Side-chain substitutions in a minibinder against a ROK family protein

A phenylalanine sits on a strand of the target, a ROK family protein from Pseudomonas syringae group genomosp. 2, in a site where nonpolar strand residues meet helices bearing charged side chains.

Target sequence, possibly one domain of the protein: MPLDLDTPLHAHQPLSLNERKLLDILRRRGAITRATVSTEMDLAQKSVHRLIEELISRGLLRSGERVKNGRGQPSPRIELVNEAVYVIGVSINTDSAVVCIADLGCNVLEQVTLRTPPLSRNSTLDSLDQTIESMLQRNGIEAQRVIGMGFAIAGFFFS

Starting minibinder, 63 residues: GYDKDTRLSIVEIEDEDGEIRFVVFAYNLTFRILDMEVMTEEELEQFLKENPQFKNPIISKSV

Co-folded model of the target and the binder:
């Protein structure tokens, strides 16, 4: 699916390179500590602190509860706020299109397959529009929570 | 022309003859798809020249 958080945010300031890398680490690893972030990204502790606080202030991350209290002081784990933002993916094939919506953690909330007969490009776009609108409504997602729409084309021939 | 809230998503593809083409999607802030056009590289360059609000667009590659 063409879901890509590198797409510029419509209602928010763009993410820096390090912010995107951290989000990607969190998608793969789940919740991790600030120390782990510092090690994986090869960043000084102050840089990691600033990076994480900025993303928390924007609502994209949260600090979890501490674990193993009383045996050394374990740091709280940092994790994605999965429902903070969403992306729309559209994959267009020769005779079908797939529309999906996913959250920040790349969890697919819904996927719909449309048959796209070769009658008209405009008919296909109208069907995509109706599908996208309905998916946002069914999932209770306001447009300002959607940070981008990505497209992919497979097996589609233009002539 | 497109208004200031229009966004582009561009996909580079290879057509049946092995020629590079660009599929240009225009959409608005409520994610309604306004247009879909297939362009050659020359056509895309001209389009971006005529629509400078879209300078330095992100272009992805097809599978």
């Amino acid at each position: 699916m063409p879901l890509d958080l590198d797409t510029p945010l419509h209602a928010h300031q763009p993410l820096s390179l390090n912010e995107r890398k951290l989000l990607d680490i969190l998608r793969r690893r789940g919740a991790i500590t600030r120390a782990t972030v510092s090690t994986e990204m090869d960043l000084a502790q102050k840089s990691v602190h600033r990076l994480i606080e900025e993303l928390i202030s924007r609502g994209l991350l949260r600090s979890g509860e501490r674990v193993k209290n009383g045996r050394g002081q374990p740091s709280p784990r940092i994790e994605l706020v999965n429902e903070a933002v969403y992306v729309i993916g559209v994959s267009i094939n020769t005779d079908s299109a797939v529309v999906c919506i996913a959250d920040l953690g790349c969890n697919v909330l819904e996927q719909v397959t449309l048959r796209t007969p070769p009658l008209s490009r405009n008919s296909t776009l109208d069907s995509l529009d109706q599908t996208i609108e309905s998916m946002l409504q069914r999932n209770g997602i306001e447009a300002q929570r959607v940070i981008g729409m990505g497209f992919a084309i497979a097996g589609f021939f233009f002539s | 022309g497109y208004d200031k809230d229009t966004r582009l998503s561009i996909v580079e593809i290879e057509d049946e003859d092995g020629e590079i083409r660009f599929v240009v999607f225009a959409y608005n802030l409520t994610f309604r798809i306004l247009d879909m056009e297939v362009m050659t590289e020359e056509e895309l360059e001209q389009f971006l020249k005529e629509n400078p609000q879209f300078k330095n667009p992100i272009i992805s590659k097809s599978v």

That phenylalanine is Phe151, initially covered by the binder's Ser9, Val11, Phe25 and Ile33. All structures and binding outcomes here are computed, not measured. Each round alters the best design so far, and its substitutions are kept only if it ranks better. Substituted residues are always the binder's, and residues numbered above 63 are always the target's.

Round 1 combines Y27R, L29V and S60N. Tyr27 rests against Met149, while Leu29 grazes Ala143 and Ser60 grazes Phe151. Predicted binding is much weaker, and no reliable binding arrangement emerges. A charge beside nonpolar Met149 may be costly, though the effects cannot be separated.

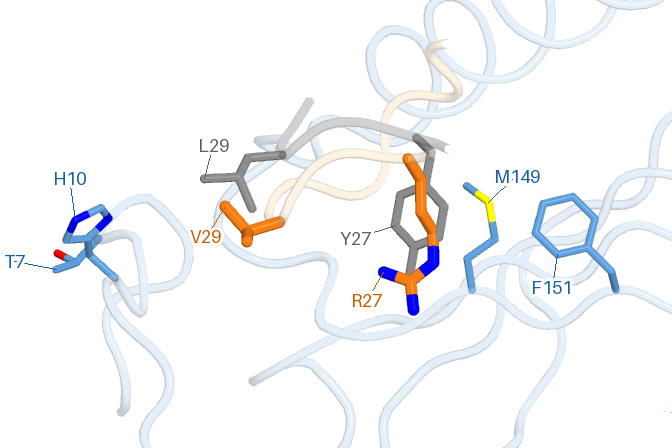
Y27R and L29V near target Thr7, His10, Met149 and Phe151, with old side chains gray, new ones orange and target residues blue. Only one of the repeated predictions is pictured each time, with dashes for its possible hydrogen bonds; a bond that most other predictions lack is treated as absent in the text.

Round 2 tries R7L, D35V and M36Q. Arg7 has no steady partner, Asp35 brushes Leu125, and Met36 lies against Leu125 and Arg121, hydrogen bonding to the latter through its own backbone. The variant ranks worse. Gln36 engages Leu119 instead, Leu7 skims Ile147 and Gly148, and Val35 makes no lasting contact. Losing methionine's nonpolar packing may contribute.

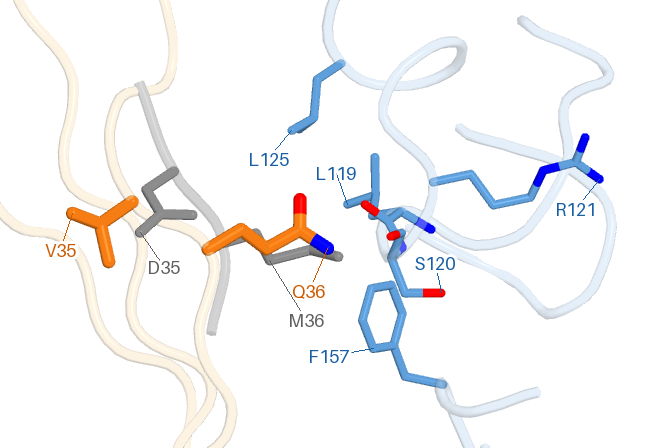
M36Q and D35V with target Leu119, Arg121 and Leu125.

Round 3 makes F31L, in a loop where Phe31 contacts Ile88, Ala143, Val146, Gly148 and Met149. Predicted binding is stronger, and F31L is carried forward. Leu31 itself has no steady contact, but the binder shifts: its Leu29 settles against Ile132 and Val146, its Tyr27 reaches Gly148, and its Ile33 leaves Leu125, Leu128 and Asp129. Removing the bulky ring apparently lets Leu29 take over this nonpolar patch.

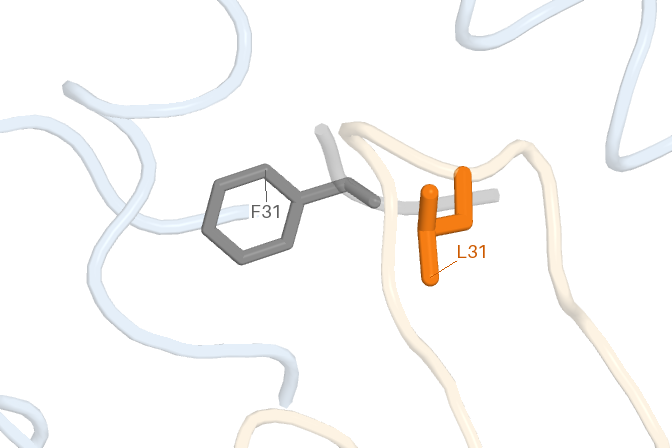
F31L, with the old binder laid onto the new pose and no target residue near enough to draw.

Round 4 tests T30D, at a loop threonine lightly touching Ala143 and Gln144. It ranks worse. Asp30 still brushes Ala143, but the binder moves, with Leu31 replacing Leu29 against Val146. Threonine's branched side chain may help shape the loop.

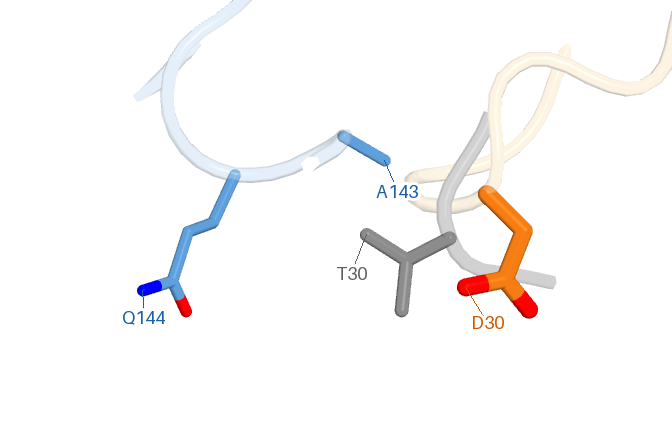
T30D beside target Ala143 and Gln144.

In round 5, R32K replaces an arginine that forms a salt bridge with Asp129 and leans on Glu133. Predicted binding is far weaker. Lys32 keeps the Glu133 contact but loses the bridge. Charge alone seems insufficient, perhaps because lysine lacks arginine's reach and broad hydrogen-bonding head.

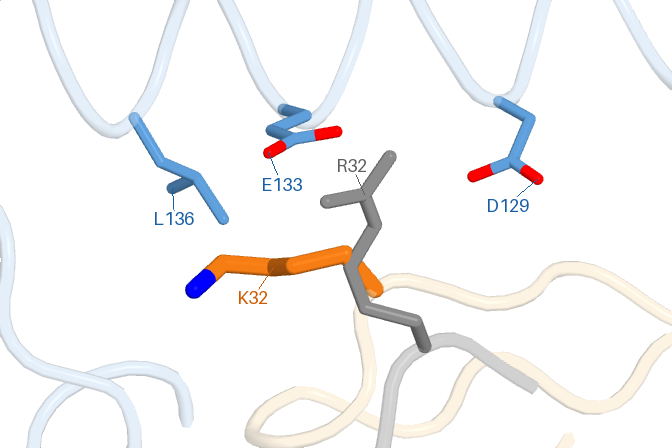
R32K with target Asp129, Glu133 and Leu136.

Round 6 introduces D35S, where Asp35 only skims Leu125. The design ranks worse. Ser35 skims the same residue, yet the binder shifts and its Leu29 leaves Ile132, Val146 and Met149. The local contacts do not explain why.

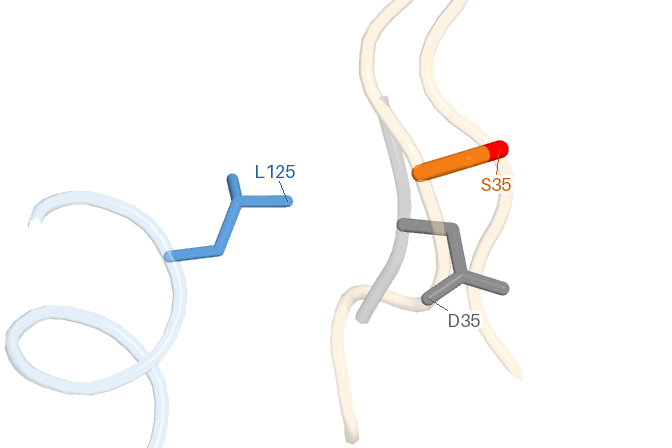
D35S next to target Leu125.

Round 7 joins E12Q, T30S and R32K. Glu12 has no stable contact, Thr30 grazes Ala143 and Gln144, and Arg32 bridges to Asp129. Weaker binding is predicted. Gln12 and Ser30 lack steady partners, and Lys32 touches Asp129 without a salt bridge. That loss probably matters, though why the penalty is milder than for R32K alone is unclear.

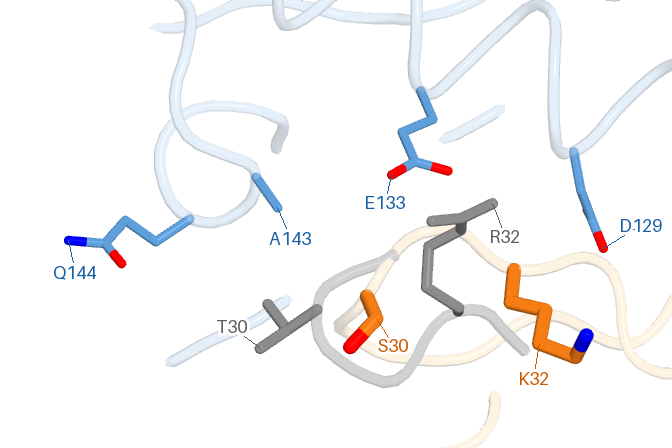
R32K and T30S with target Asp129, Glu133, Ala143 and Gln144.

Round 8 brings L29R, E37Q and I58Q. Leu29 nestles among Ile132, Val146 and Met149, whereas Glu37 and Ile58 have no consistent partners. This ranks far worse. Arg29 merely brushes Ala143, the glutamines stay unengaged, and binder Leu31 moves onto the patch. Those nonpolar residues probably cannot accommodate a charge.

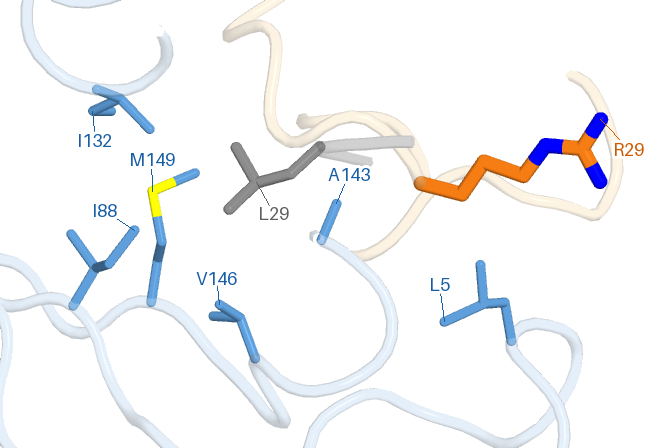
L29R near target Ile132, Ala143, Val146 and Met149.

Round 9 applies F25L, L29M and S62D. Phe25 presses against Ile92, Phe151 and Ile153, Leu29 occupies its patch, and Ser62 just reaches Ile153. Predicted binding is much weaker, and the binder cannot be placed with confidence. Loss of the aromatic ring is one plausible cause.

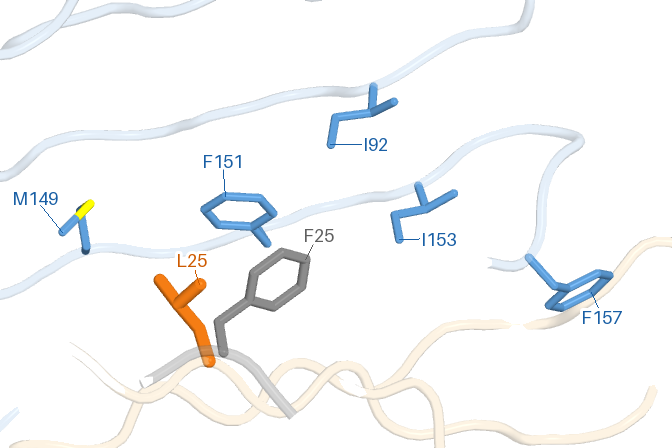
F25L among target Ile92, Phe151 and Ile153.

Round 10 takes R7L alone. In the best design so far, Arg7 hydrogen bonds to the backbone of Ile147. The result ranks far worse. Leu7 lies along the target from Val146 to Met149, but the binder shifts, and its Tyr27 loses a hydrogen bond to the Met149 backbone. Added nonpolar contact seemingly cannot replace the polar bonds that align the binder.

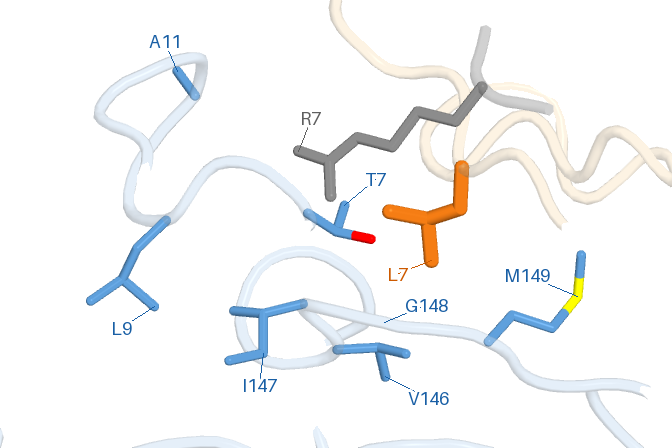
R7L alongside target Val146, Ile147, Gly148 and Met149.

Round 11 combines A26V, Y27W and V38T. Tyr27 covers Gly148 and Met149 and bonds to the latter's backbone, while Ala26 and Val38 have no steady partners. The variant ranks better and becomes the best design so far. Trp27 covers the same residues without that hydrogen bond, and Val26 and Thr38 remain unengaged. A broader ring may suit the open surface over glycine, but the gain belongs to the three substitutions together.

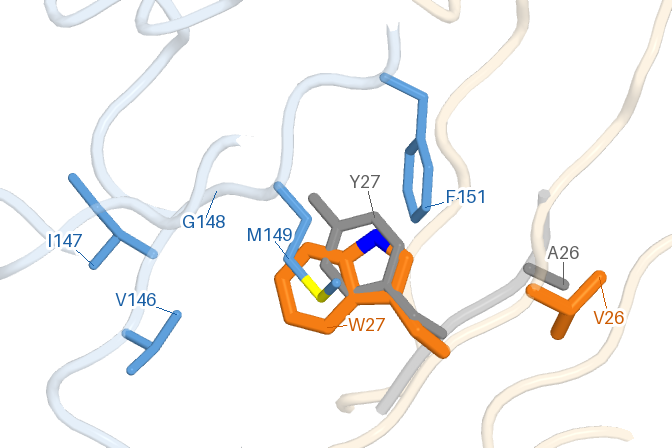
Y27W and A26V with target Gly148, Met149 and Phe151.

Round 12 makes T30N, at the threonine grazing Ala143 and Gln144. Much weaker binding is predicted. Asn30 has no lasting contact, binder Leu29 leaves Ile132 and Val146, and binder Arg7 loses its bond to Ile147. As with aspartate, the likely problem is an altered loop shape.

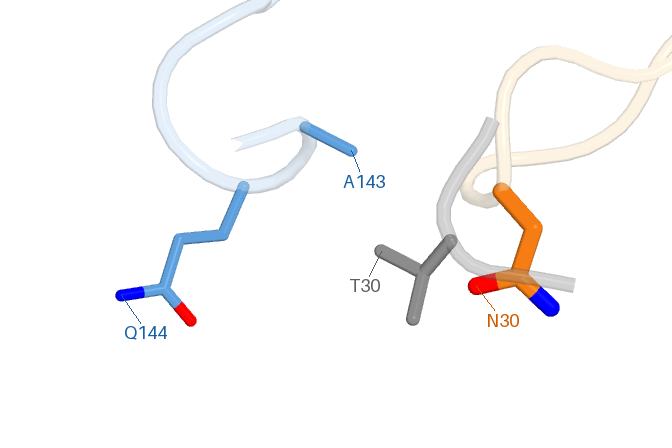
T30N beside target Ala143 and Gln144.

Round 13 repeats R32K on the updated design, where Arg32 still meets Asp129 and Glu133. It again ranks far worse. Lys32 touches Asp129 but forms no salt bridge, and the binder slips, supporting the idea that arginine's geometry matters.

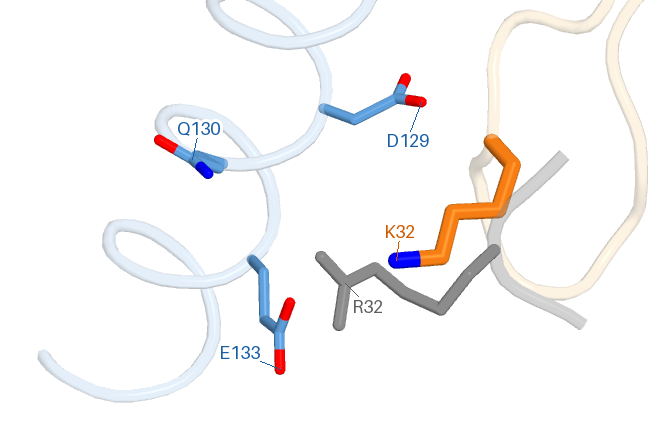
R32K with target Asp129, Gln130 and Glu133.

Round 14 tries I13W, at a strand residue in faint contact with Ile153. Predicted binding is far weaker. Trp13 reaches Phe157, but binder Arg7 lets go of Ile147, and Leu29 of Ile132 and Val146. Making room for the large ring may pull the binder out of position.

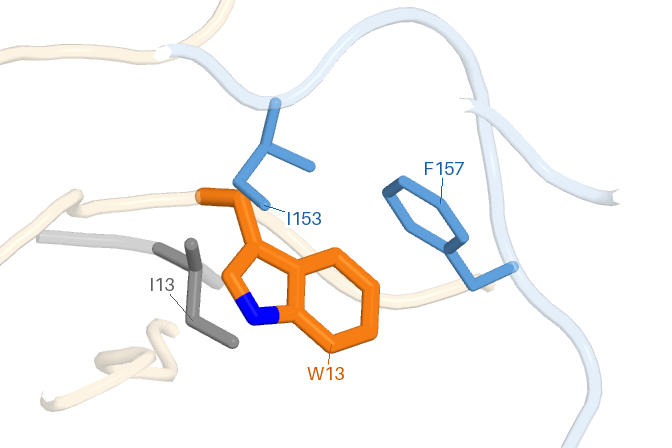
I13W near target Ile153 and Phe157.

In round 15, R7M replaces the arginine bonded to the Ile147 backbone. The design ranks far worse. Met7 rests on the target's Thr7, and binder Ser9 loses its hydrogen bond to the Met149 backbone. Like leucine, methionine has no side-chain hydrogen-bond donor, which could explain both results.

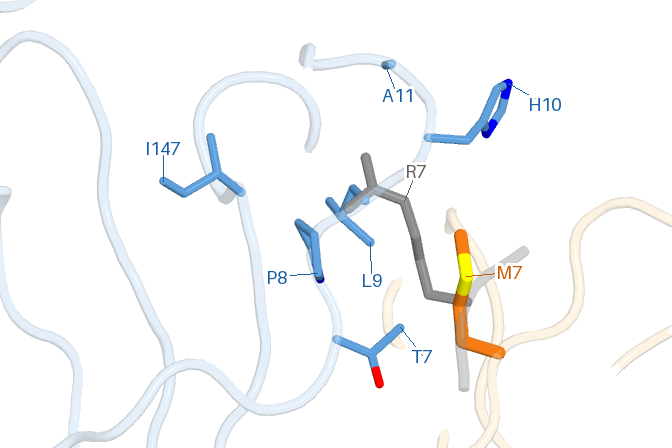
R7M with target Thr7, Pro8 and Ile147.

Round 16 tests F25A, at the ring lying against Ile92, Phe151 and Ile153. Binding is predicted to be much weaker. Ala25 retains only Phe151, and binder Val11 loses Ile153. Together with round 9, this suggests that the surface needs a large nonpolar side chain, probably an aromatic one.

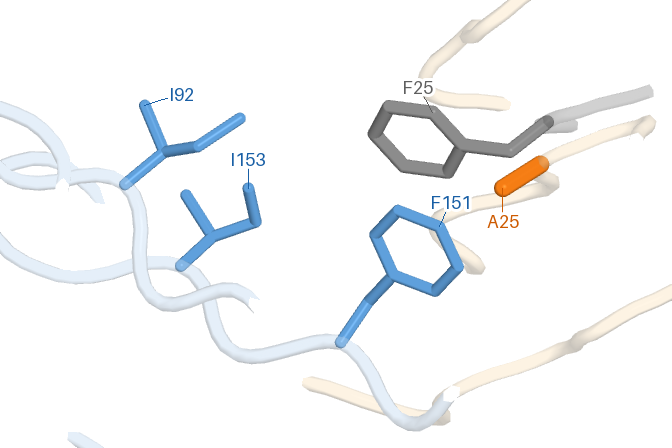
F25A among target Ile92, Phe151 and Ile153.

Round 17 groups R32K, D35S and F54I. Arg32 pairs with Asp129, Asp35 brushes Leu125, and Phe54 has no steady partner. The combination ranks far worse. Lys32 scarcely reaches Asp129, while contacts at the other two positions are unchanged. The missing salt bridge is a likely contributor, although D35S also hurt on its own.

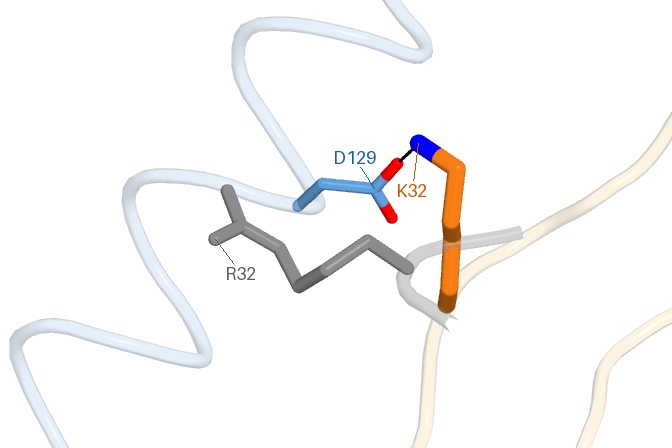
R32K near target Asp129, with the old binder laid onto the new pose.

Round 18 makes I13M, E16F and W27V. Ile13 grazes Ile153, Glu16 is unengaged, and Trp27 covers Gly148 and Met149. Predicted binding is far weaker, with no dependable pose. As in round 1, position 27 loses its ring, a possible cause that neither round isolates.

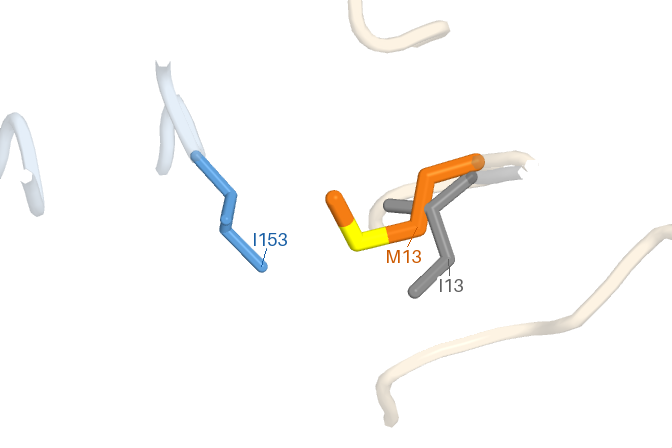
I13M near target Ile153, with the variant laid onto the earlier design's pose.

The best design overall comes from round 11 and carries A26V, Y27W, F31L and V38T. It ranks far better than the start, and its interface is predicted with confidence.

Final sequence: GYDKDTRLSIVEIEDEDGEIRFVVFVWNLTLRILDMETMTEEELEQFLKENPQFKNPIISKSV

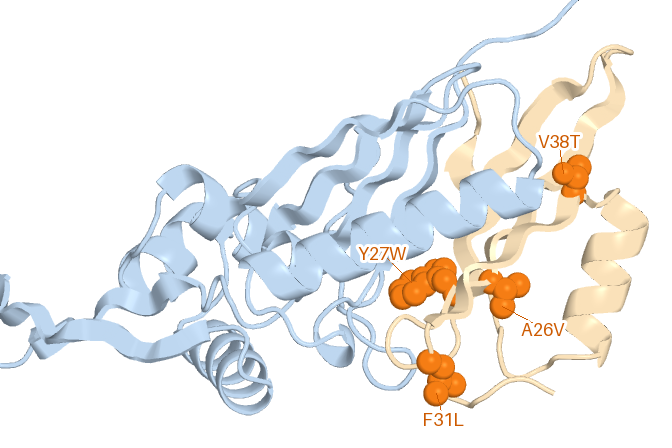
The whole final complex, with the target pale blue, the binder pale orange and side chains that differ from the start as orange spheres.

The predictions favor a binder that covers the target's nonpolar strands with matching side chains. Aromatic Phe25, supported by Val11 and Val23, lies over the surface formed by Ile92, Phe151 and Ile153. A ring at position 27 covers Gly148 and Met149, and Leu29 fits among Ile132, Val146 and Met149, helped by leucine instead of phenylalanine at 31. The binder's Leu34 and Met36 extend this packing to Leu125.

Around that core, the predictions favor arginine at 7 for the Ile147 backbone and at 32 for Asp129, along with Thr30 and Asp35, despite their light contacts. They argue against putting charges on the nonpolar patches, shrinking the rings at 25 and 27, placing tryptophan at 13, or treating lysine as equivalent to Arg32. New contacts do not appear to pay when they displace Leu29 or break the polar anchors.